# Minibinder design against bacterial pyruvate synthase

Target, bacterial pyruvate synthase (possibly a single domain): MGKSQQEEAKAVECGYWHLWRYNPALEAEGKNPFTLDSKEPQWDKFDEFLKGEVRFASVLKSFPDQAAELFEAAKANAQWRYNNYRRLARQQWGVDPDAASAE

Starting minibinder: GSSSDREEQVERAMQFIFQQYLEELENSGDEELKKEVYEIAKEAMEDLIERASDPDDYYDFDLAISQSVEEAAQMVELMLYLQQ

Predicted starting complex, target first:
Amino acid sequence: MGKSQQEEAKAVECGYWHLWRYNPALEAEGKNPFTLDSKEPQWDKFDEFLKGEVRFASVLKSFPDQAAELFEAAKANAQWRYNNYRRLARQQWGVDPDAASAE
Amino acid sequence: GSSSDREEQVERAMQFIFQQYLEELENSGDEELKKEVYEIAKEAMEDLIERASDPDDYYDFDLAISQSVEEAAQMVELMLYLQQ
């Protein structure tokens, strides 16, 4: 990790990172190994955070005409990951789909 | 957990999350992109294992996995965008 605690908090708050846990011991017990720890991001802070990230600042220099589309694509992907994690966190683990249908 | 338990946790978490990207990559048929995605995931996993071995690191290890995987996801998605 290369960020201060303040930068880490900003990354989570804006949706650049989502915080979750994966515990494989729970999977071995037939339980959901995935826990989502972060709340829904404040997406209006996402673009400003990206401008401070080296990878995205480098793309701004290399592809300045595409920067707005890149930032919107990155935000949409982060939103997709967050929603996917919400789904994973609520998933009933260890249930055989065929057996569940039979009930 | 022990150091081997932490390494297994990292490996399983990487496989669990990156399975989604592997499915998208399989559908694309782009061999070079598949290699780049694999290398990014491998680098993130190696970084986490190195941090897990450091006894002076006060990281919340369970949550540090998500930080590294999320950073790798950002890199993968950036690469996918630039391939367009």
């Amino acid at each position: 990790m290369g960020k201060s605690q303040q930068e880490e908090a900003k990354a989570v708050e804006c949706g650049y990172w989502h915080l979750w846990r994966y515990n494989p011991a729970l999977e071995a017990e037939g339980k959901n190994p995935f826990t989502l720890d972060s709340k829904e991001p404040q997406w209006d802070k996402f673009d400003e955070f990206l401008k401070g990230e080296v990878r995205f600042a480098s793309v701004l220099k290399s592809f300045p005409d595409q920067a707005a589309e890149l930032f919107e694509a990155a935000k949409a992907n982060a939103q997709w990951r967050y929603n996917n994690y919400r789904r994973l966190a609520r998933q009933q683990w260890g249930v055989d789909p065929d057996a569940a249908s039979a009930e | 957990g022990s150091s081997s338990d932490r390494e297994e946790q990292v490996e399983r978490a990487m496989q669990f999350i990156f399975q989604q990207y592997l499915e998208e990559l399989e559908n694309s048929g782009d061999e070079e992109l598949k290699k780049e995605v694999y290398e990014i995931a491998k680098e993130a996993m190696e970084d986490l294992i190195e941090r897990a071995s450091d006894p002076d690191d006060y990281y919340d290890f369970d949550l540090a996995i998500s930080q590294s995987v999320e950073e790798a996801a950002q890199m993968v998605e950036l690469m996918l965008y630039l391939q367009q």

All structures and effects on binding here are computed predictions, plausible estimates rather than measurements.

1. Ala13Glu is predicted to be severely damaging. The binder's Ala13, in helix 1, lies against the target's Trp20 and Tyr22, and the variant cannot be placed reliably. A long, charged side chain probably does not fit where a methyl group meets aromatic rings.

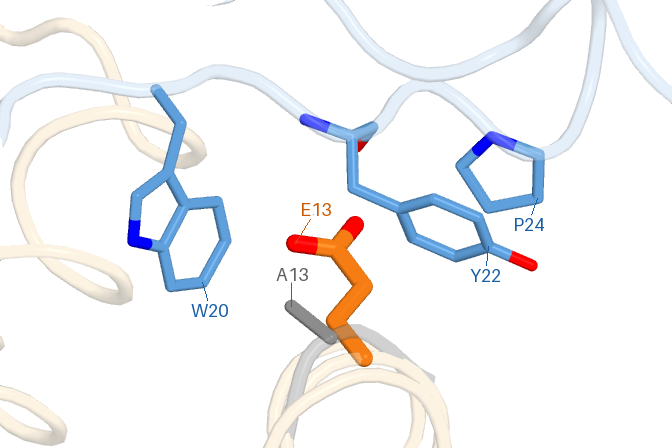
Ala13Glu beside target Trp20, Tyr22 and Pro24, with the old side chain gray, the new one orange and target residues blue. Only one of the repeated predictions is pictured each time, with dashes for its possible hydrogen bonds; some don't hold up in repeat predictions, and the text doesn't count them.

2. With Asp62Gln + Gln74Val + Met75Tyr, predicted affinity falls sharply. In the parent sequence, these helix 3 residues meet the target's Arg21, Tyr16 and Arg55, respectively. Valine cannot make glutamine's hydrogen bond to the Tyr16 backbone, but with the binding geometry uncertain, no single swap can be blamed.

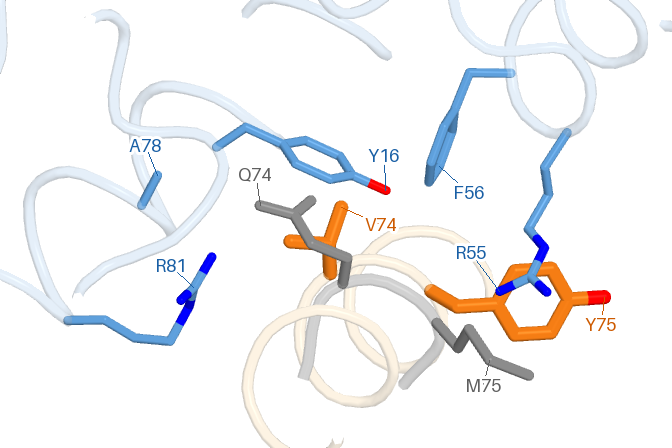
Gln74Val and Met75Tyr with target Tyr16, Arg55, Phe56, Ala78 and Arg81.

3. Ile17Leu + Gln67His + Glu71Asp is expected to be a much weaker binder. Originally, Ile17 touches target Trp20 and Tyr85, Gln67 touches Trp17 and Leu19, and Glu71 hydrogen-bonds to Tyr16 and Trp17 while pairing with Arg55. The shorter aspartate may not reach these partners, though no dependable complex emerges to show it.

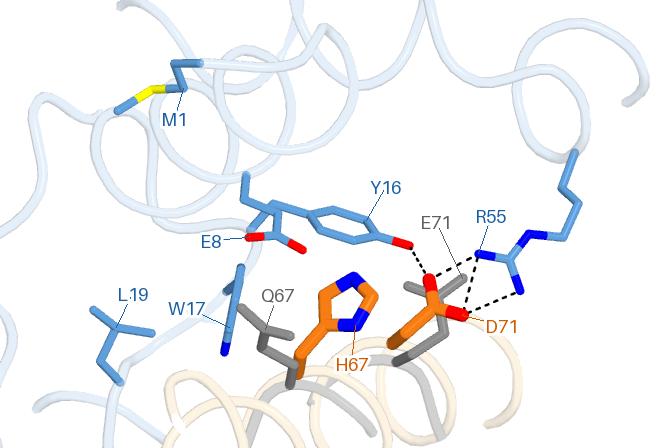
Glu71Asp and Gln67His near target Tyr16, Trp17, Leu19 and Arg55.

4. Glu77Val is predicted to be tolerated, ranking about level with the parent sequence. Valine gives up a salt bridge to target Arg81, keeps contact with Asn77, and adds the target's Ala73 and Ala74. The new nonpolar contact may offset the lost charge pair. The starting design remains the parent sequence.

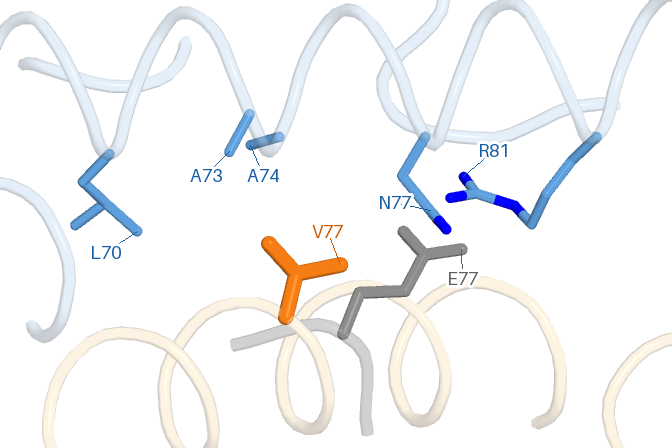
Glu77Val with target Leu70, Ala73, Ala74, Asn77 and Arg81.

5. Gln20Met is predicted to be advantageous. In helix 1, glutamine touches target Trp80, while methionine reaches Asn84 as well. A flexible, nonpolar side chain likely suits the tryptophan ring better than an amide does. Elsewhere, the hydrogen bond to the target's Tyr16 side chain passes from binder Glu71 to Gln74. This variant becomes the parent sequence.

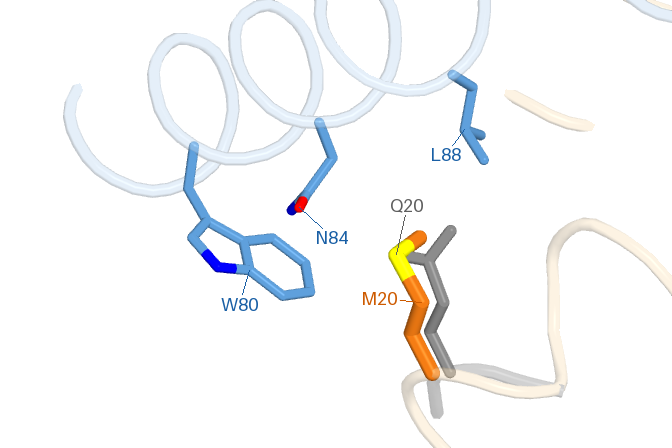
Gln20Met with target Trp80, Asn84 and Leu88.

6. Predicted affinity falls with Gln15Lys, which is not kept. Neither side chain makes lasting contact with the target. Binder Leu63 loses touch with target Asp37, and binder Glu70 sits less closely against Arg81, but the contacts offer no direct explanation.

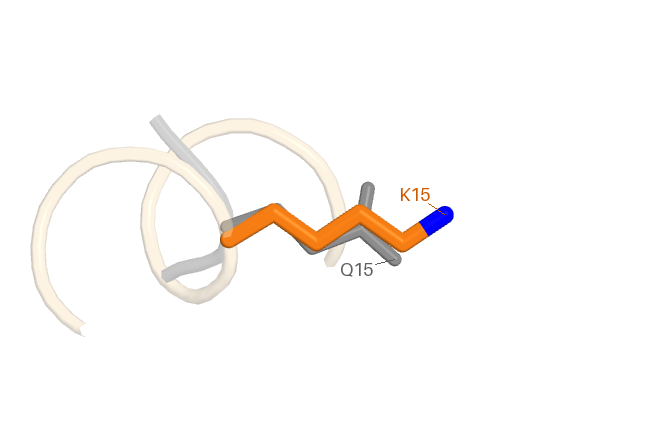
Gln15Lys, with no target residue near enough to draw.

7. Glu70Thr is predicted to be highly damaging. The binder's Glu70, in helix 3, hydrogen-bonds to the target's Trp20, Tyr85 and His18 backbone, and forms a salt bridge with Arg81. The variant has no well-defined placement, probably because short, neutral threonine cannot sustain this network.

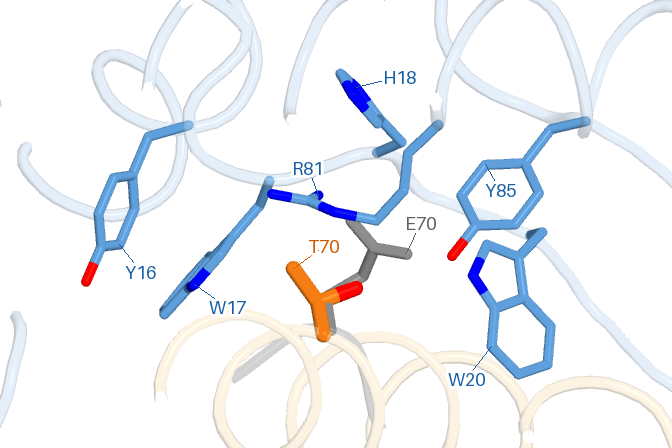
Glu70Thr with target Tyr16, Trp17, His18, Trp20, Arg81 and Tyr85.

8. Gln9Arg + Ala13Ile + Tyr21Leu gives a far weaker predicted binder, with an unresolved binding mode. In the parent sequence, Gln9 hydrogen-bonds to the backbone of target Tyr22, and Tyr21 rests on Trp80. Isoleucine may crowd the target's Trp20 and Tyr22, which would fit trial 1, but the other swaps could contribute.

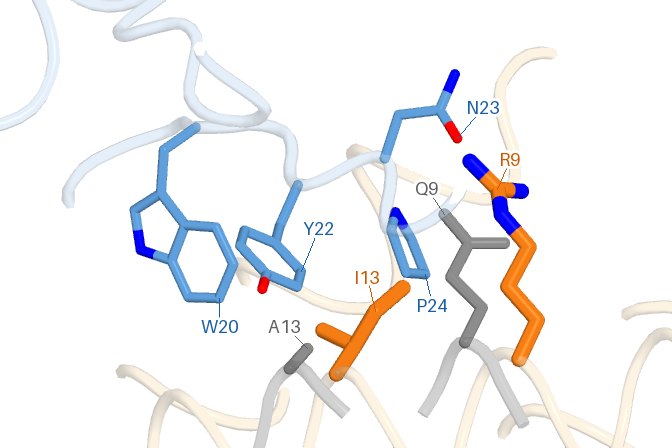
Gln9Arg and Ala13Ile with target Trp20, Tyr22, Asn23 and Pro24.

9. For Arg12Met + Asp60Glu + Glu70Pro, predicted affinity drops steeply and the docking is uncertain. Methionine cannot keep Arg12's salt bridge to target Glu27, and lengthening the loop residue Asp60 may disturb its pairing with Arg21. Proline removes the Glu70 carboxylate and tends to break helices, making it a likely, though untested, main cause.

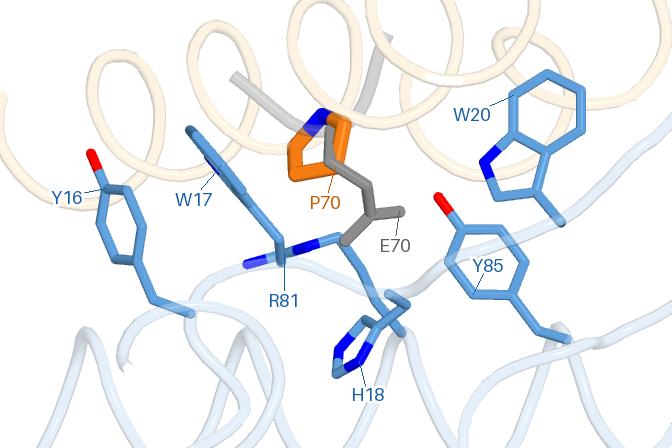
Glu70Pro with target Tyr16, Trp17, His18, Trp20, Arg81 and Tyr85.

10. Glu70Met is expected to bind far more weakly, and no reliable complex forms. Methionine has roughly glutamate's reach but cannot replace its hydrogen bonds or its salt bridge to target Arg81. Together with threonine, this suggests the site needs the carboxylate itself.

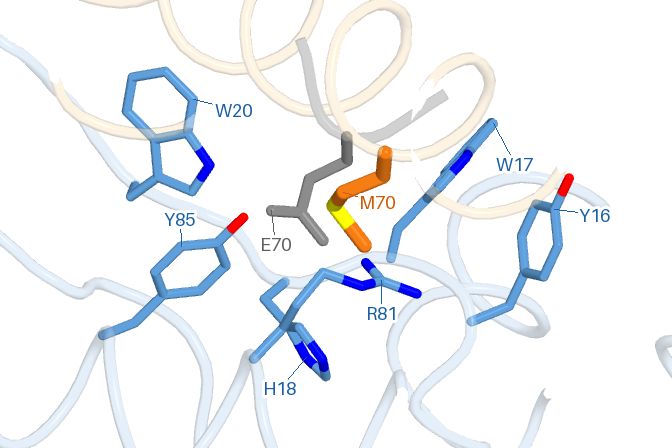
Glu70Met with target Tyr16, Trp17, His18, Trp20, Arg81 and Tyr85.

11. With Gln15Lys + Leu63Arg + Gln74Phe, predicted affinity rises. Phe74 trades hydrogen bonds to target Tyr16 for nonpolar contact with Tyr16, Leu50, Phe56 and Ala74, a natural setting for an aromatic ring. Position 63 leaves the target's Arg21 and Asp37, instead forming a salt bridge with Glu8 and touching Leu19. Lys15 stays off the interface and was unfavorable alone, so the gain probably comes from one or both of the others. All three enter the parent sequence.

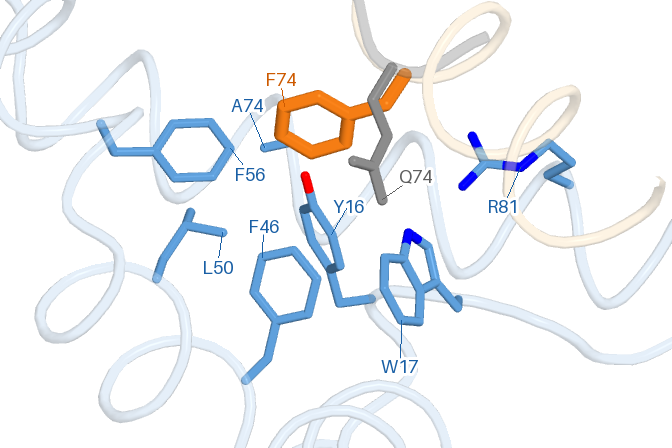
Gln74Phe among target Tyr16, Trp17, Phe46, Leu50, Phe56, Ala74 and Arg81.

12. Glu8Leu + Glu24Gln + Ser53Arg + Gln67Leu is expected to be a stronger binder. Position 67 loses a hydrogen bond to target Glu8, but leucine lies against Glu8, Trp17 and Leu19, plausibly suiting this largely hydrophobic patch. Binder Gln24 only grazes target Trp80, and binder positions 8 and 53 make no persistent contact. The swaps cannot be credited separately, and all join the parent sequence.

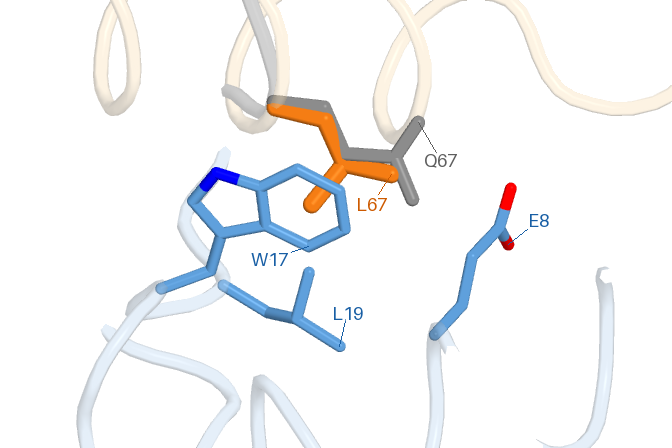
Gln67Leu with target Glu8, Trp17 and Leu19.

13. Arg12Lys is predicted to be damaging and is dropped. Like arginine, lysine touches target Tyr22 and Pro24 and pairs with Glu27, so the contacts do not explain the decline. Arginine's flat guanidinium group may simply suit the tyrosine and carboxylate better.

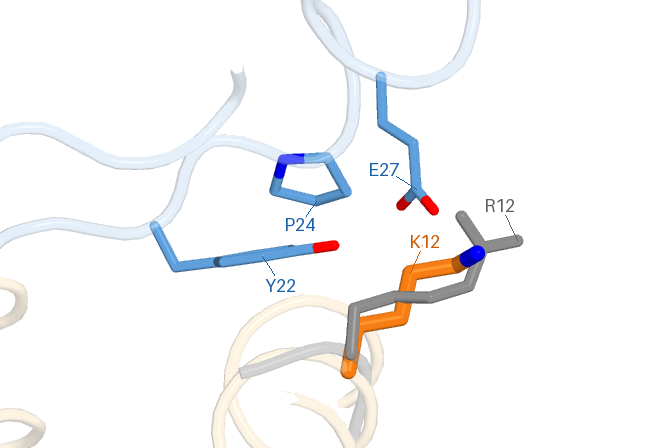
Arg12Lys with target Tyr22, Pro24 and Glu27.

14. Gln9Phe + Ser66Gln + Leu78Glu greatly lowers predicted affinity, leaving the binder's position in doubt. Phenylalanine cannot make Gln9's hydrogen bond to target Tyr22. Glutamine adds bulk where Ser66 meets Trp20, and glutamate puts a charge where Leu78 meets the target's Leu70. Any of these could be responsible.

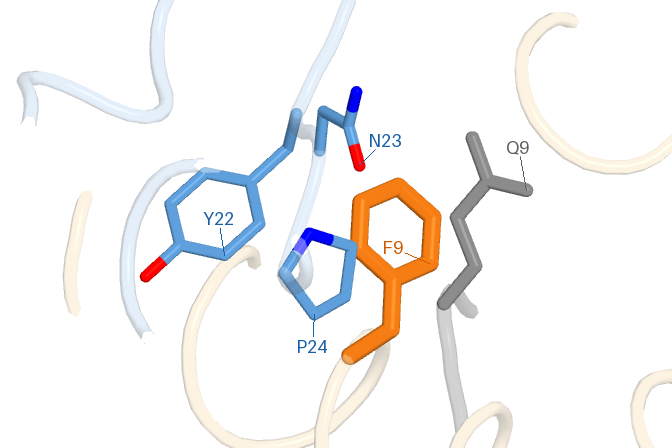
Gln9Phe with target Tyr22, Asn23 and Pro24.

15. Asp62Gln + Arg63Glu + Glu77Ser + Tyr81Met is expected to be a far weaker binder, without a trustworthy complex. Reversing the charge at 63 could turn attraction to target Glu8 into repulsion. The other swaps remove negative charges beside the target's Arg21 and Arg81, and the ring covering its Leu70 and Ala73. Their separate effects are unknown.

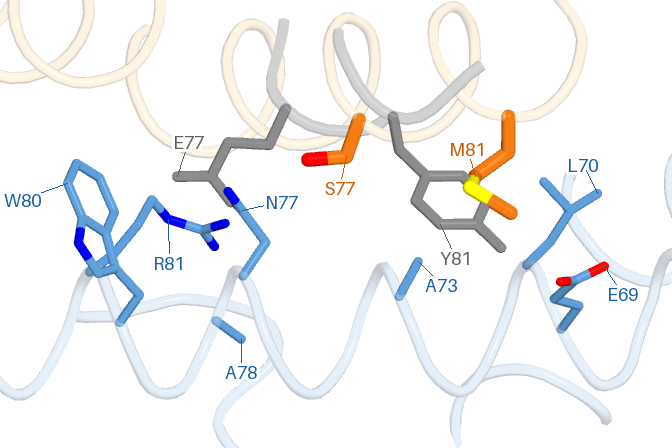
Glu77Ser and Tyr81Met near target Leu70, Ala73, Asn77, Trp80 and Arg81.

16. Predicted affinity falls a long way with Phe16Val + Phe74Asp + Glu77Met. Binder Phe16 spans target Tyr22, Phe34, Leu88 and Trp93, whereas valine reaches only Tyr22. Asp74 gains a hydrogen bond to target Tyr16 and a salt bridge to Arg55, but brings charge against Phe56. Met77 exchanges the Arg81 salt bridge for contact with target Phe56, Leu70 and Ala74. Since valine was tolerated at 77, losing the phenylalanines seems the likelier cause.

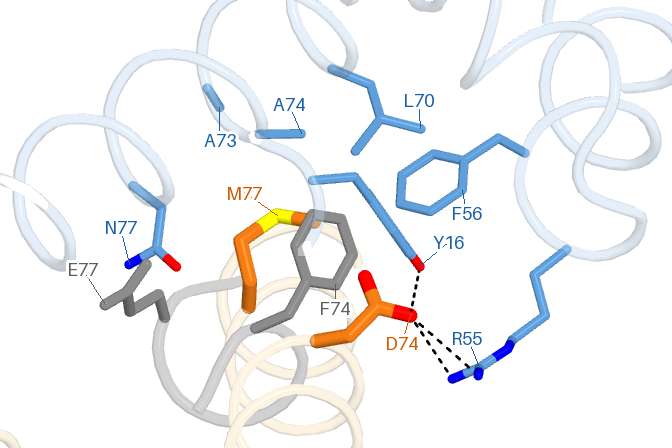
Glu77Met and Phe74Asp near target Tyr16, Arg55, Phe56, Leu70, Ala74 and Asn77.

17. Gln24Met is predicted to be strongly damaging. Methionine makes fuller contact with target Trp80 than glutamine does, while binder Glu77 sits less snugly against target Arg81. These small shifts do not account for so large a loss, and the benefit of methionine at 20 does not carry over to the next helical turn.

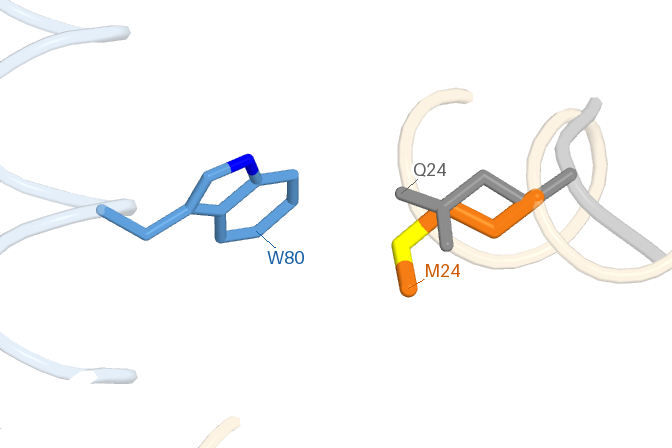
Gln24Met beside target Trp80.

18. Asp62Gln + Leu67Ile + Glu71Phe + Ala73Leu yields a much weaker predicted binder. Phe71 still touches target Tyr16 and Arg55, but without glutamate's hydrogen bond and salt bridge, a plausible cost. Ile67 loses contact with target Glu8, while Gln62 and Leu73 stay against Arg21 and Arg81, respectively. Asp62Gln recurs in heavily penalized variants but is never tested alone.

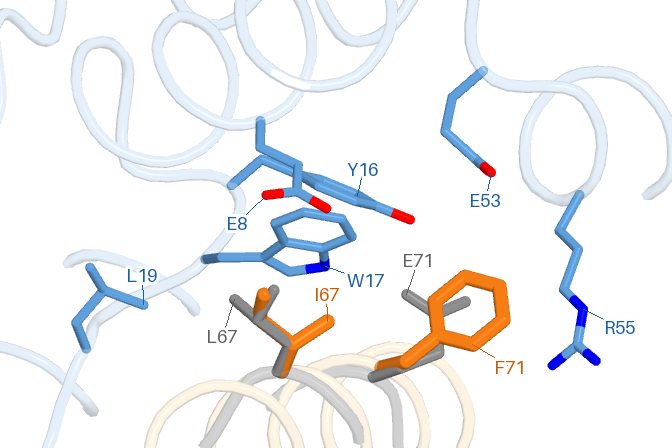
Glu71Phe and Leu67Ile near target Glu8, Tyr16, Trp17, Leu19 and Arg55.

19. With Tyr81Lys, predicted affinity falls markedly. Lysine touches the same target residues, Leu70 and Ala73, but a slender, charged chain probably covers them less well than a ring. Binder Ala13 also loses contact with target Trp20, and binder Glu70 and Glu77 loosen against Arg81.

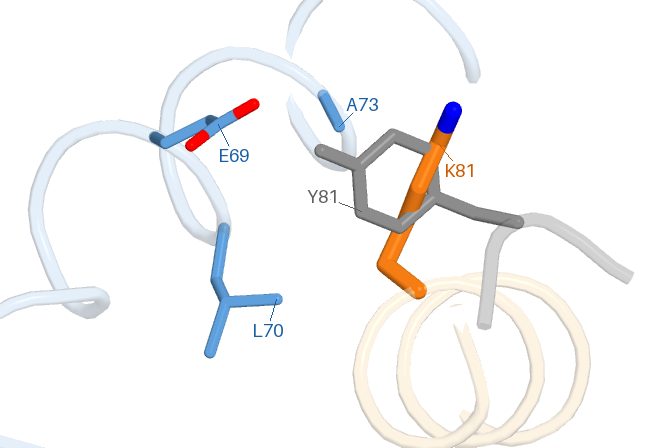
Tyr81Lys with target Glu69, Leu70 and Ala73.

The best design is the parent sequence from trial 12, carrying Glu8Leu + Gln15Lys + Gln20Met + Glu24Gln + Ser53Arg + Leu63Arg + Gln67Leu + Gln74Phe. It has a confidently modelled interface and is expected to be a far stronger binder than the starting design.

Final sequence: GSSSDRELQVERAMKFIFQMYLEQLENSGDEELKKEVYEIAKEAMEDLIERARDPDDYYDFDRAISLSVEEAAFMVELMLYLQQ

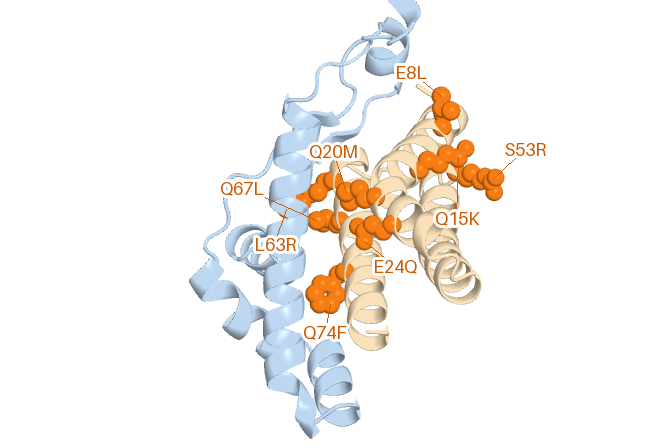
The final complex, with the target pale blue, the binder pale orange and side chains that differ from the start as orange spheres.

For this target, the predictions favor a binder that covers exposed aromatic residues with helices 1 and 3 while preserving a polar anchor. That anchor is Glu70, whose carboxylate links the target's His18, Trp20, Arg81 and Tyr85. Single swaps also support a small alanine at binder position 13, arginine at 12, methionine at 20, glutamine over methionine at 24, and tyrosine over lysine at 81. Position 77 accepts either glutamate or valine.

Combined swaps suggest, less firmly, phenylalanines at binder positions 16 and 74 for the hydrophobic pockets, leucine at 67, arginine at 63 facing target Glu8, glutamate at 71 facing Arg55, and a hydrogen-bonding glutamine at 9. The predictions argue against replacing Glu70, crowding position 13, putting charge against nonpolar patches, or assuming that an added contact is always a gain.